# Single edits to a minibinder against S-adenosylmethionine decarboxylase proenzyme

The target was S-adenosylmethionine decarboxylase proenzyme from the Bacteroidota/Chlorobiota group.

Target sequence: MAVNDDRYEVHGTGHGTAAPENRTPYPEPRPRPAGGHHLLADFWVTDPEPLRRVATWERRLPEACRAAGATVLGARFHQFEPDGVTGVVLLAESHASVHTWPEAGLVTLDVFTCGALDTAAIVDAVRRWLAPVRERVTAVARGDVAQLGAPRARTDTARPAVGTGLPGR

Starting binder sequence: SDEEELRAKLDAVRARIKAAGGNLSKEERAALYRALFETARRTNKGVDDDELFRRFFRLLRQLR

A model of the two together, with the target as the first chain:
Amino acid sequence: MAVNDDRYEVHGTGHGTAAPENRTPYPEPRPRPAGGHHLLADFWVTDPEPLRRVATWERRLPEACRAAGATVLGARFHQFEPDGVTGVVLLAESHASVHTWPEAGLVTLDVFTCGALDTAAIVDAVRRWLAPVRERVTAVARGDVAQLGAPRARTDTARPAVGTGLPGR
Amino acid sequence: SDEEELRAKLDAVRARIKAAGGNLSKEERAALYRALFETARRTNKGVDDDELFRRFFRLLRQLR
């Protein structure tokens, strides 16, 4: 049972403040803002059939993500009884998720990205497919918003709120 | 009356679905339900959107 100096230097156990490895300039990997953009879309449809079964959403949502240029890493969907769907599509750039209420004709869709993915394109593909008669879309900047250039929510039916104060005071 | 108009539309939609005998395309079904919804909207003035949608889906359950 030899006491070896090499064991304490295994690759995963960096032990601290040895001489800095970065004595010369590397290409700086910065800045990469920490955060992203989130679109939240509520769609009300008059035909509930597309909202009922997992098989529909297992095909449609990843397809919408790929058409927008996303790399799909995987997906998981769950079938509710008597019908209704919840699910998530894992993307290299983040995720898309959905929940449906066929009994109310409601779909809630959320798409988040930390990169350049056009989340609106994913939402647009689902909108075109479902042809909702009512919608509400909210854009939310997440994390370090000053670095992201956060977009404001744009909904076709929303009037700009003329705020006299911020929520949360 | 508004109740009579809405009932007549529901009955017409039901009759069309029955007449199709399972051959109603997705496009035709969606159009029928949208037309029923527009009738429900016209005949339920002053009802907020959430309640209107609840009433509409109550009507759709009657088509089953």

All structures and outcomes described here were computed predictions, not measurements.

## F53Y

According to the structural model, F53Y in binder helix 3 greatly decreased binding. The phenylalanine had rested against target W44, V45 and V133. Tyrosine formed hydrogen bonds to the backbone of target V45 and G105 but lost V133, suggesting that the new bonds did not make up for a poorer nonpolar fit. The starting design remained the parent sequence.

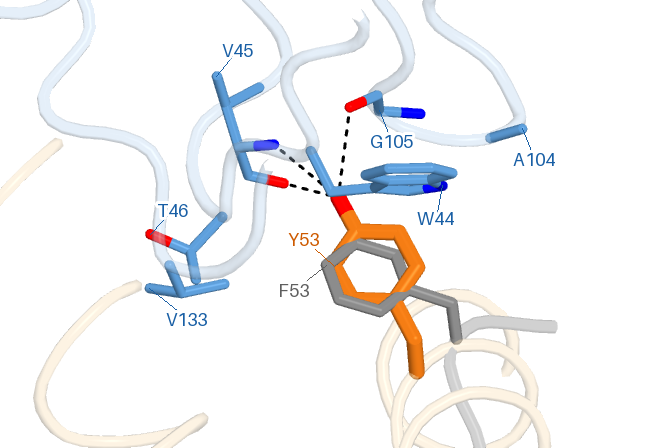
F53Y beside target W44, V45, G105 and V133, with the old side chain in gray, the new in orange and target residues in blue. Each close-up shows one of several predicted models, with close polar atoms joined by dashes; the text follows the consensus of the predictions, so the two can differ.

## F57Y

The next candidate carried F57Y, also in helix 3, and was predicted to bind more tightly than the parent sequence. The ring lost target T46 but stayed against P48, E103, A104 and G105, and the tyrosine hydrogen-bonded to the backbone of target V45. Binder F53 also reached target G105. The hydroxyl apparently found a partner at little cost in packing, and the edit was carried forward.

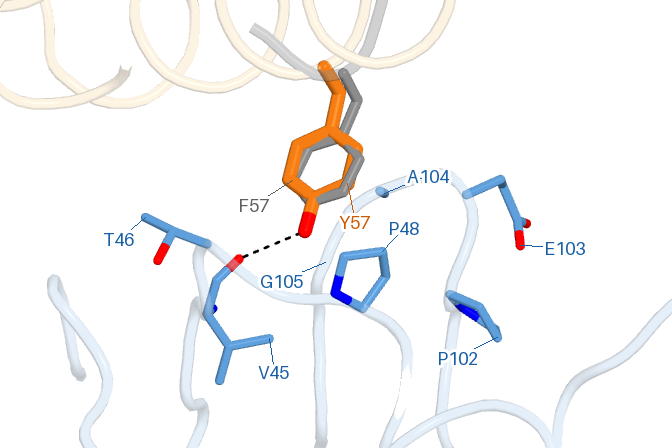
F57Y among target V45, T46, P48 and E103 to G105.

## Y57R

With Y57R, predicted binding went down sharply. Arginine hydrogen-bonded to the backbone of target P102 and E103, but gave up the V45 bond and the contacts with P48 and G105. A flexible, charged chain probably filled this site less well than a ring. Y57 was retained.

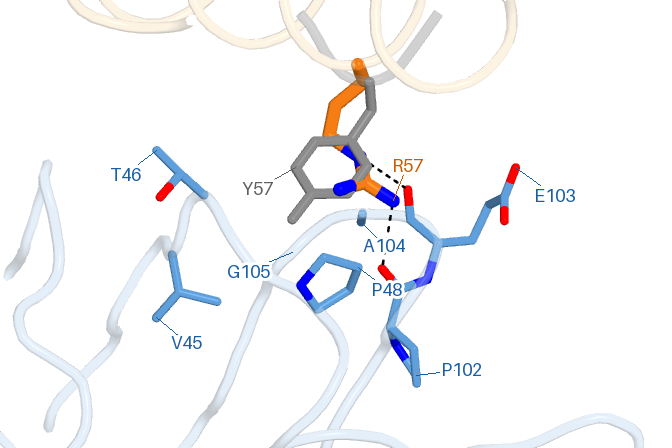
Y57R with target V45, P48 and P102 to G105.

## R34F

In the model, R34F in helix 2 weakened binding considerably. Arginine had hydrogen-bonded to the backbone of target A131, which the phenylalanine side chain could not do; it lay against target V133 instead. The binder shifted, its R29 losing a salt bridge to target D47 and its Y33 leaving target D47 and P48. The edit was discarded.

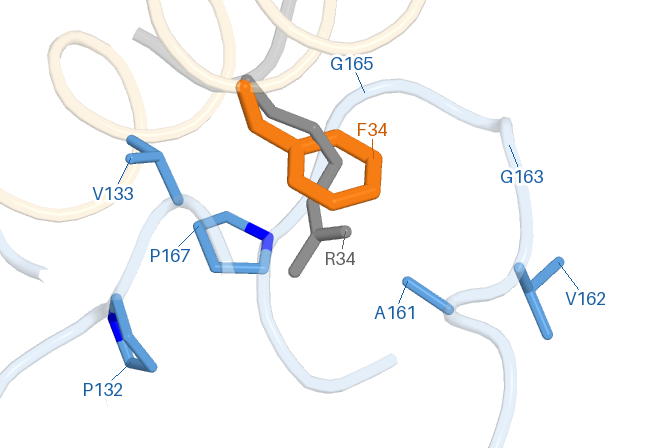
R34F near target P132 and V133, with the old binder superimposed on the new pose.

## L60F

When L60F in helix 3 was evaluated, the result was a much looser predicted binder. Leucine had only grazed target T46 and P48. Phenylalanine settled against T46, but the pose moved, again breaking the salt bridge of binder R29 and drawing binder Y33 off target D47 and P48. The ring may have been too bulky for the original arrangement, and L60 stayed.

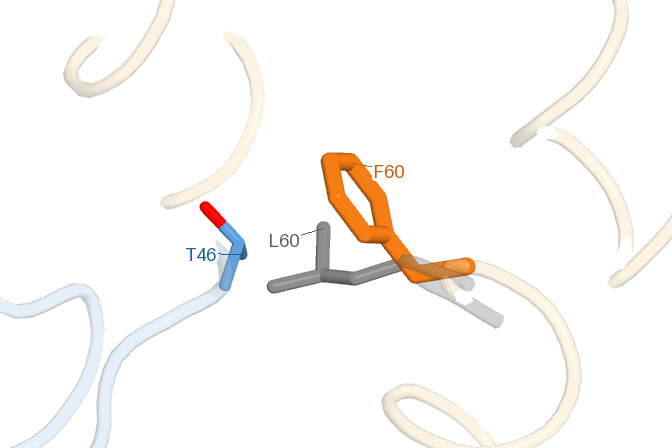
L60F beside target T46, with the old binder overlaid on the new pose.

## F37Y

With F37Y in helix 2, predicted binding went up. Both rings lay against target T46 and V133, so the contacts did not explain the gain. The edit joined F57Y in the parent sequence.

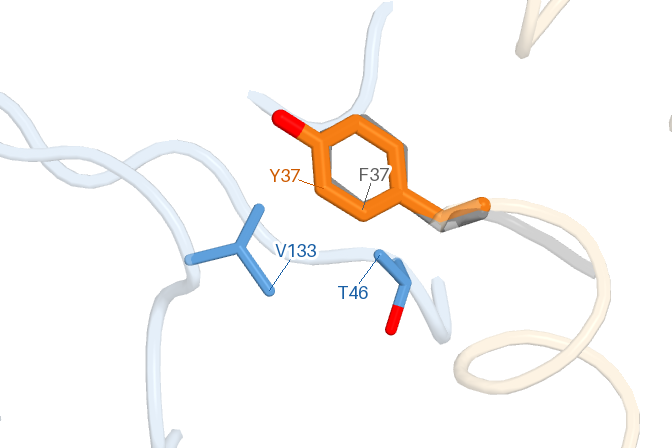
F37Y with target T46 and V133.

## R34Y

The structural model indicated that R34Y greatly reduced binding. Tyrosine exchanged the bond to target A131 for one to the backbone of R159, and touched target V133, P160 and A161. As the pose shifted, however, binder R29 lost target D47 and E49, and binder Y33 lost D47. As with phenylalanine, local gains seemed to cost more valuable contacts elsewhere. The edit was dropped.

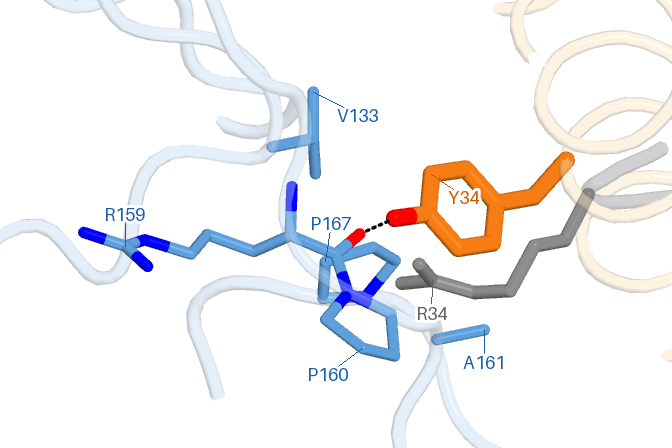
R34Y near target V133 and R159 to A161, with the old binder placed on the new pose.

## D49K

The candidate with D49K in helix 3 was predicted to bind far more loosely than the parent sequence. Aspartate had sat against target R134, whereas lysine scarcely reached it, plausibly because like charges repel. The binder moved, and its R29 parted from target D47 and E49. D49 was kept.

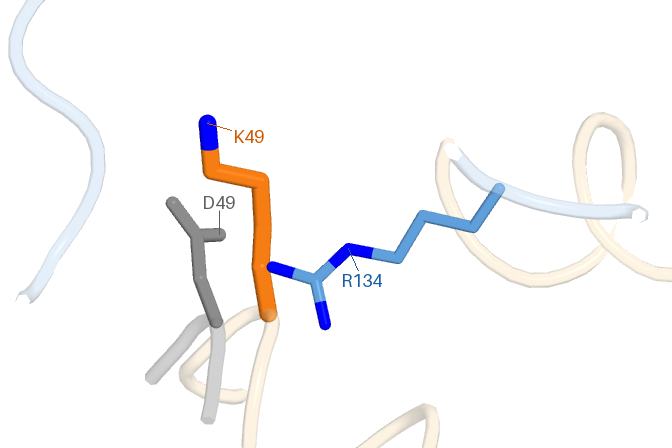
D49K beside target R134, with the old binder aligned to the new pose.

## L60H

Predicted binding fell steeply with L60H. Histidine made fuller contact with target T46 than leucine had, but binder Y33, D49 and F53 lost target P48, R134 and G105, respectively. Both rings tried at this position thus appeared to disturb packing elsewhere. The parent sequence was unchanged.

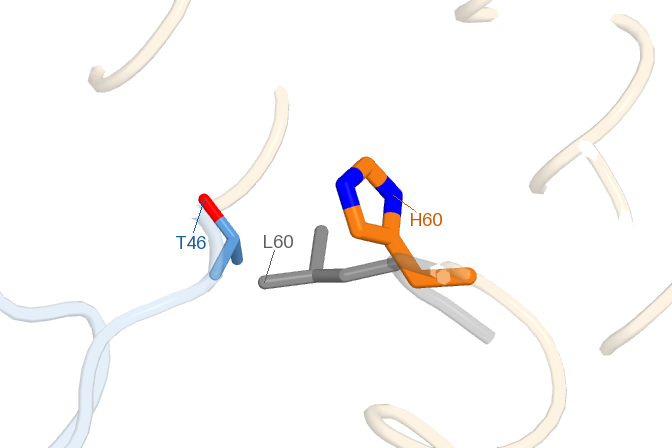
L60H next to target T46, with the old binder superimposed on the new pose.

## D49Y

According to the model, D49Y strongly decreased binding. Tyrosine, like lysine, only brushed target R134, and in the shifted pose binder R29 again lost target D47 and E49. Because tyrosine is neutral, repulsion could not explain both results; loss of the small, acidic partner for R134 was a likelier common cause. The edit was rejected.

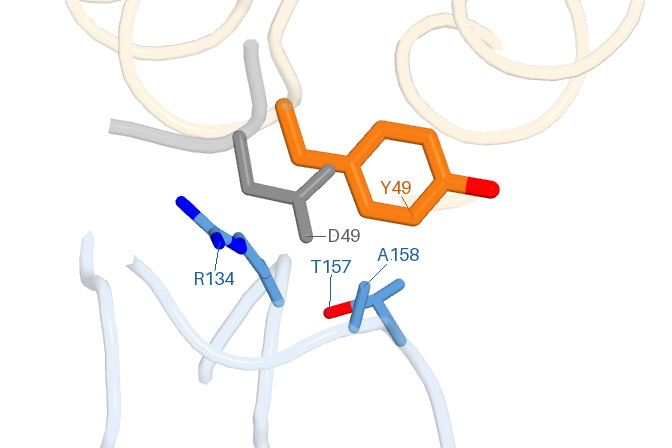
D49Y near target R134, T157 and A158, with the old binder overlaid on the new pose.

## Y57F

Evaluating the reversion Y57F gave a binder predicted to be about as tight as the parent sequence. Phenylalanine lost the hydrogen bond to target V45 but regained T46 and kept the other ring contacts, while binder L60 closed on target P48. With Y37 now present, the hydroxyl at position 57 seemed dispensable, despite its earlier benefit. The parent sequence kept Y57.

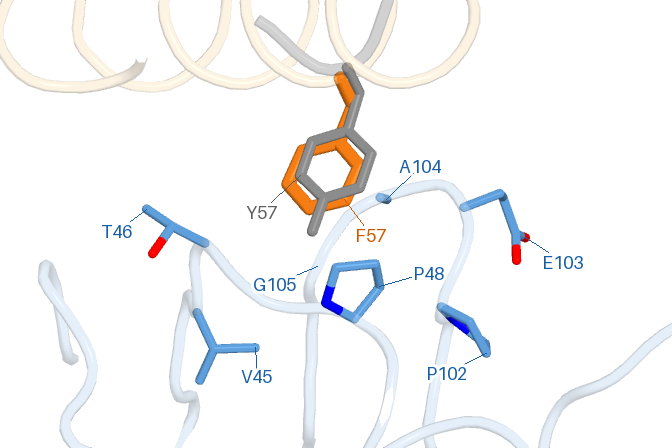
Y57F among target V45, T46, P48 and E103 to G105.

## Y37Q

With Y37Q, computed binding dropped sharply. The tyrosine had covered target T46 and V133, but the glutamine candidate could not be placed reliably on the target, leaving its contacts unknown. Loss of the broad aromatic surface was a plausible cause. Y37 was retained.

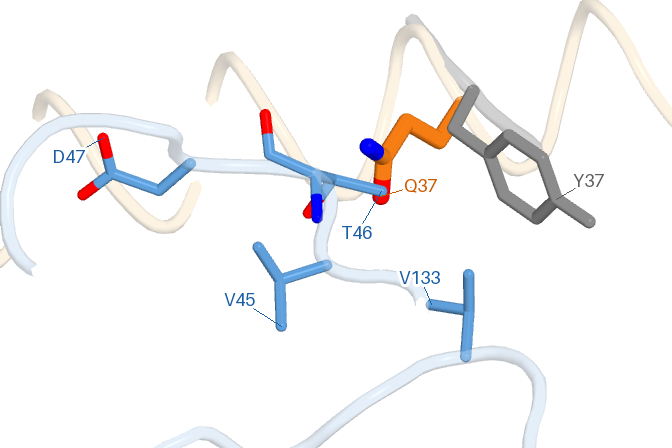
Y37Q laid onto the earlier design's pose, near target V45, T46, D47 and V133.

## Y37P

In the structural model, Y37P greatly diminished binding. Again no trustworthy pose emerged. Proline removed the ring that had met target T46 and V133 and, lacking a backbone amide hydrogen, may also have distorted binder helix 2. The edit was not adopted.

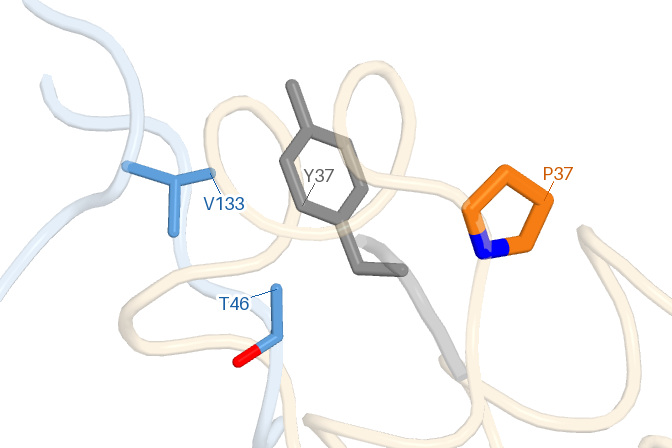
Y37P placed on the earlier design's pose, beside target T46 and V133.

## D50K

The candidate bearing D50K in helix 3 was predicted to bind about as tightly as the parent sequence. The salt bridge to target R134 gave way to a marginal contact, the pose shifted, and binder L60 met target P48. This bridge therefore appeared expendable, although D50 stayed in the parent sequence.

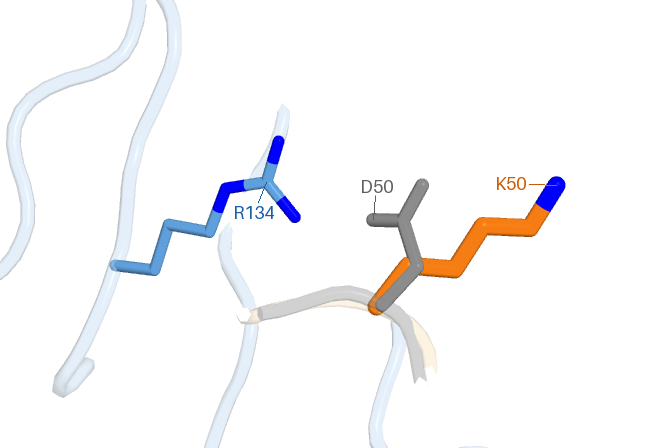
D50K beside target R134, with the old binder aligned to the new pose.

## R29H

Predicted binding went far down with R29H in helix 2. Arginine had formed a salt bridge with target D47 and leaned on E49; histidine, shorter and mostly uncharged, held no stable contact. The binder shifted, its Y33 leaving target D47 and P48 and its Y37 leaving target T46. The arginine probably helped to position the helix, and it was kept.

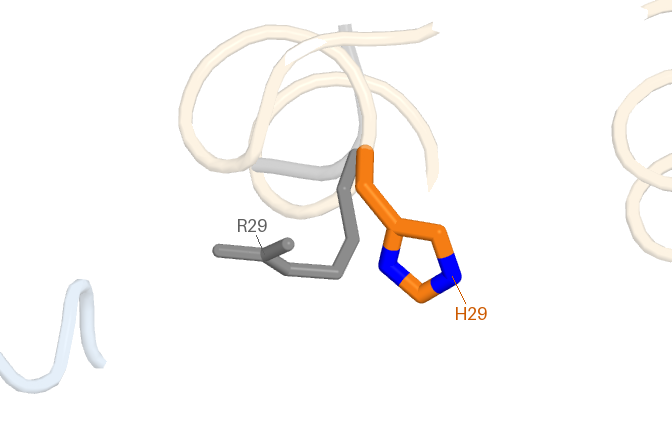
R29H with the old binder overlaid on the new pose and no target residue near enough to draw.

## R34K

According to the model, R34K left binding essentially unaffected. Lysine lost the hydrogen bond to target A131 and only skimmed T46 and V133. Losing that bond was therefore unlikely to explain the aromatic results at this position, which more probably reflected ring bulk or loss of positive charge. R34 remained.

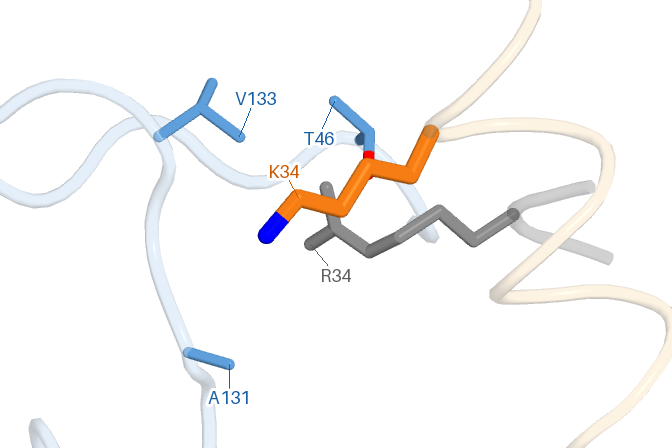
R34K with target T46, A131 and V133.

## The final design: F37Y and F57Y

The best design carried F37Y and F57Y. Its interface was modelled with confidence, and it was predicted to bind more tightly than the starting design.

Final sequence: SDEEELRAKLDAVRARIKAAGGNLSKEERAALYRALYETARRTNKGVDDDELFRRFYRLLRQLR

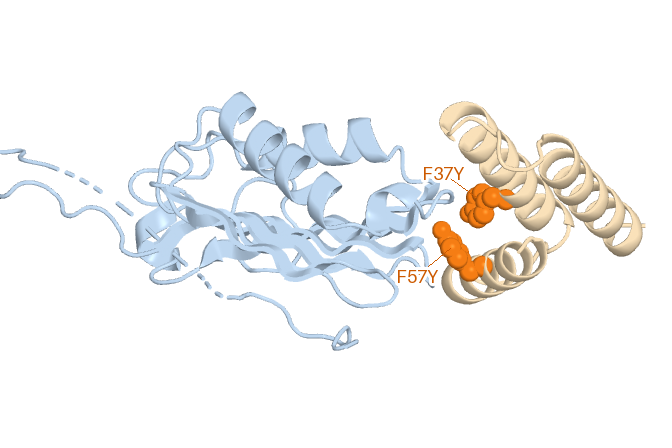
The final complex, with the target in pale blue, the binder in pale orange and the side chains of F37Y and F57Y as orange spheres.

## What the predictions favored

The predictions favored an aromatic core on binder helices 2 and 3, with Y33, Y37, F53, F56 and Y57 together covering target W44 to P48, E103 to G105 and V133. Position 37 did best with tyrosine and poorly with glutamine or proline, whereas position 53 preferred phenylalanine to tyrosine. Position 57 accepted either ring once Y37 was present, while arginine had fared badly there. Y33 and F56 were never edited, so their preferences remained untested.

Around this core, the predictions favored binder R29 against target D47 and binder D49 against target R134, while position 50 tolerated a charge reversal. Position 34 suited a flexible, positive side chain, and position 60 suited leucine; the rings tried at both were strongly disfavored. More generally, the predictions argued against gaining a hydrogen bond or local contact at the expense of the core's packing, or of the hold of binder R29 and Y33 on target D47 and P48.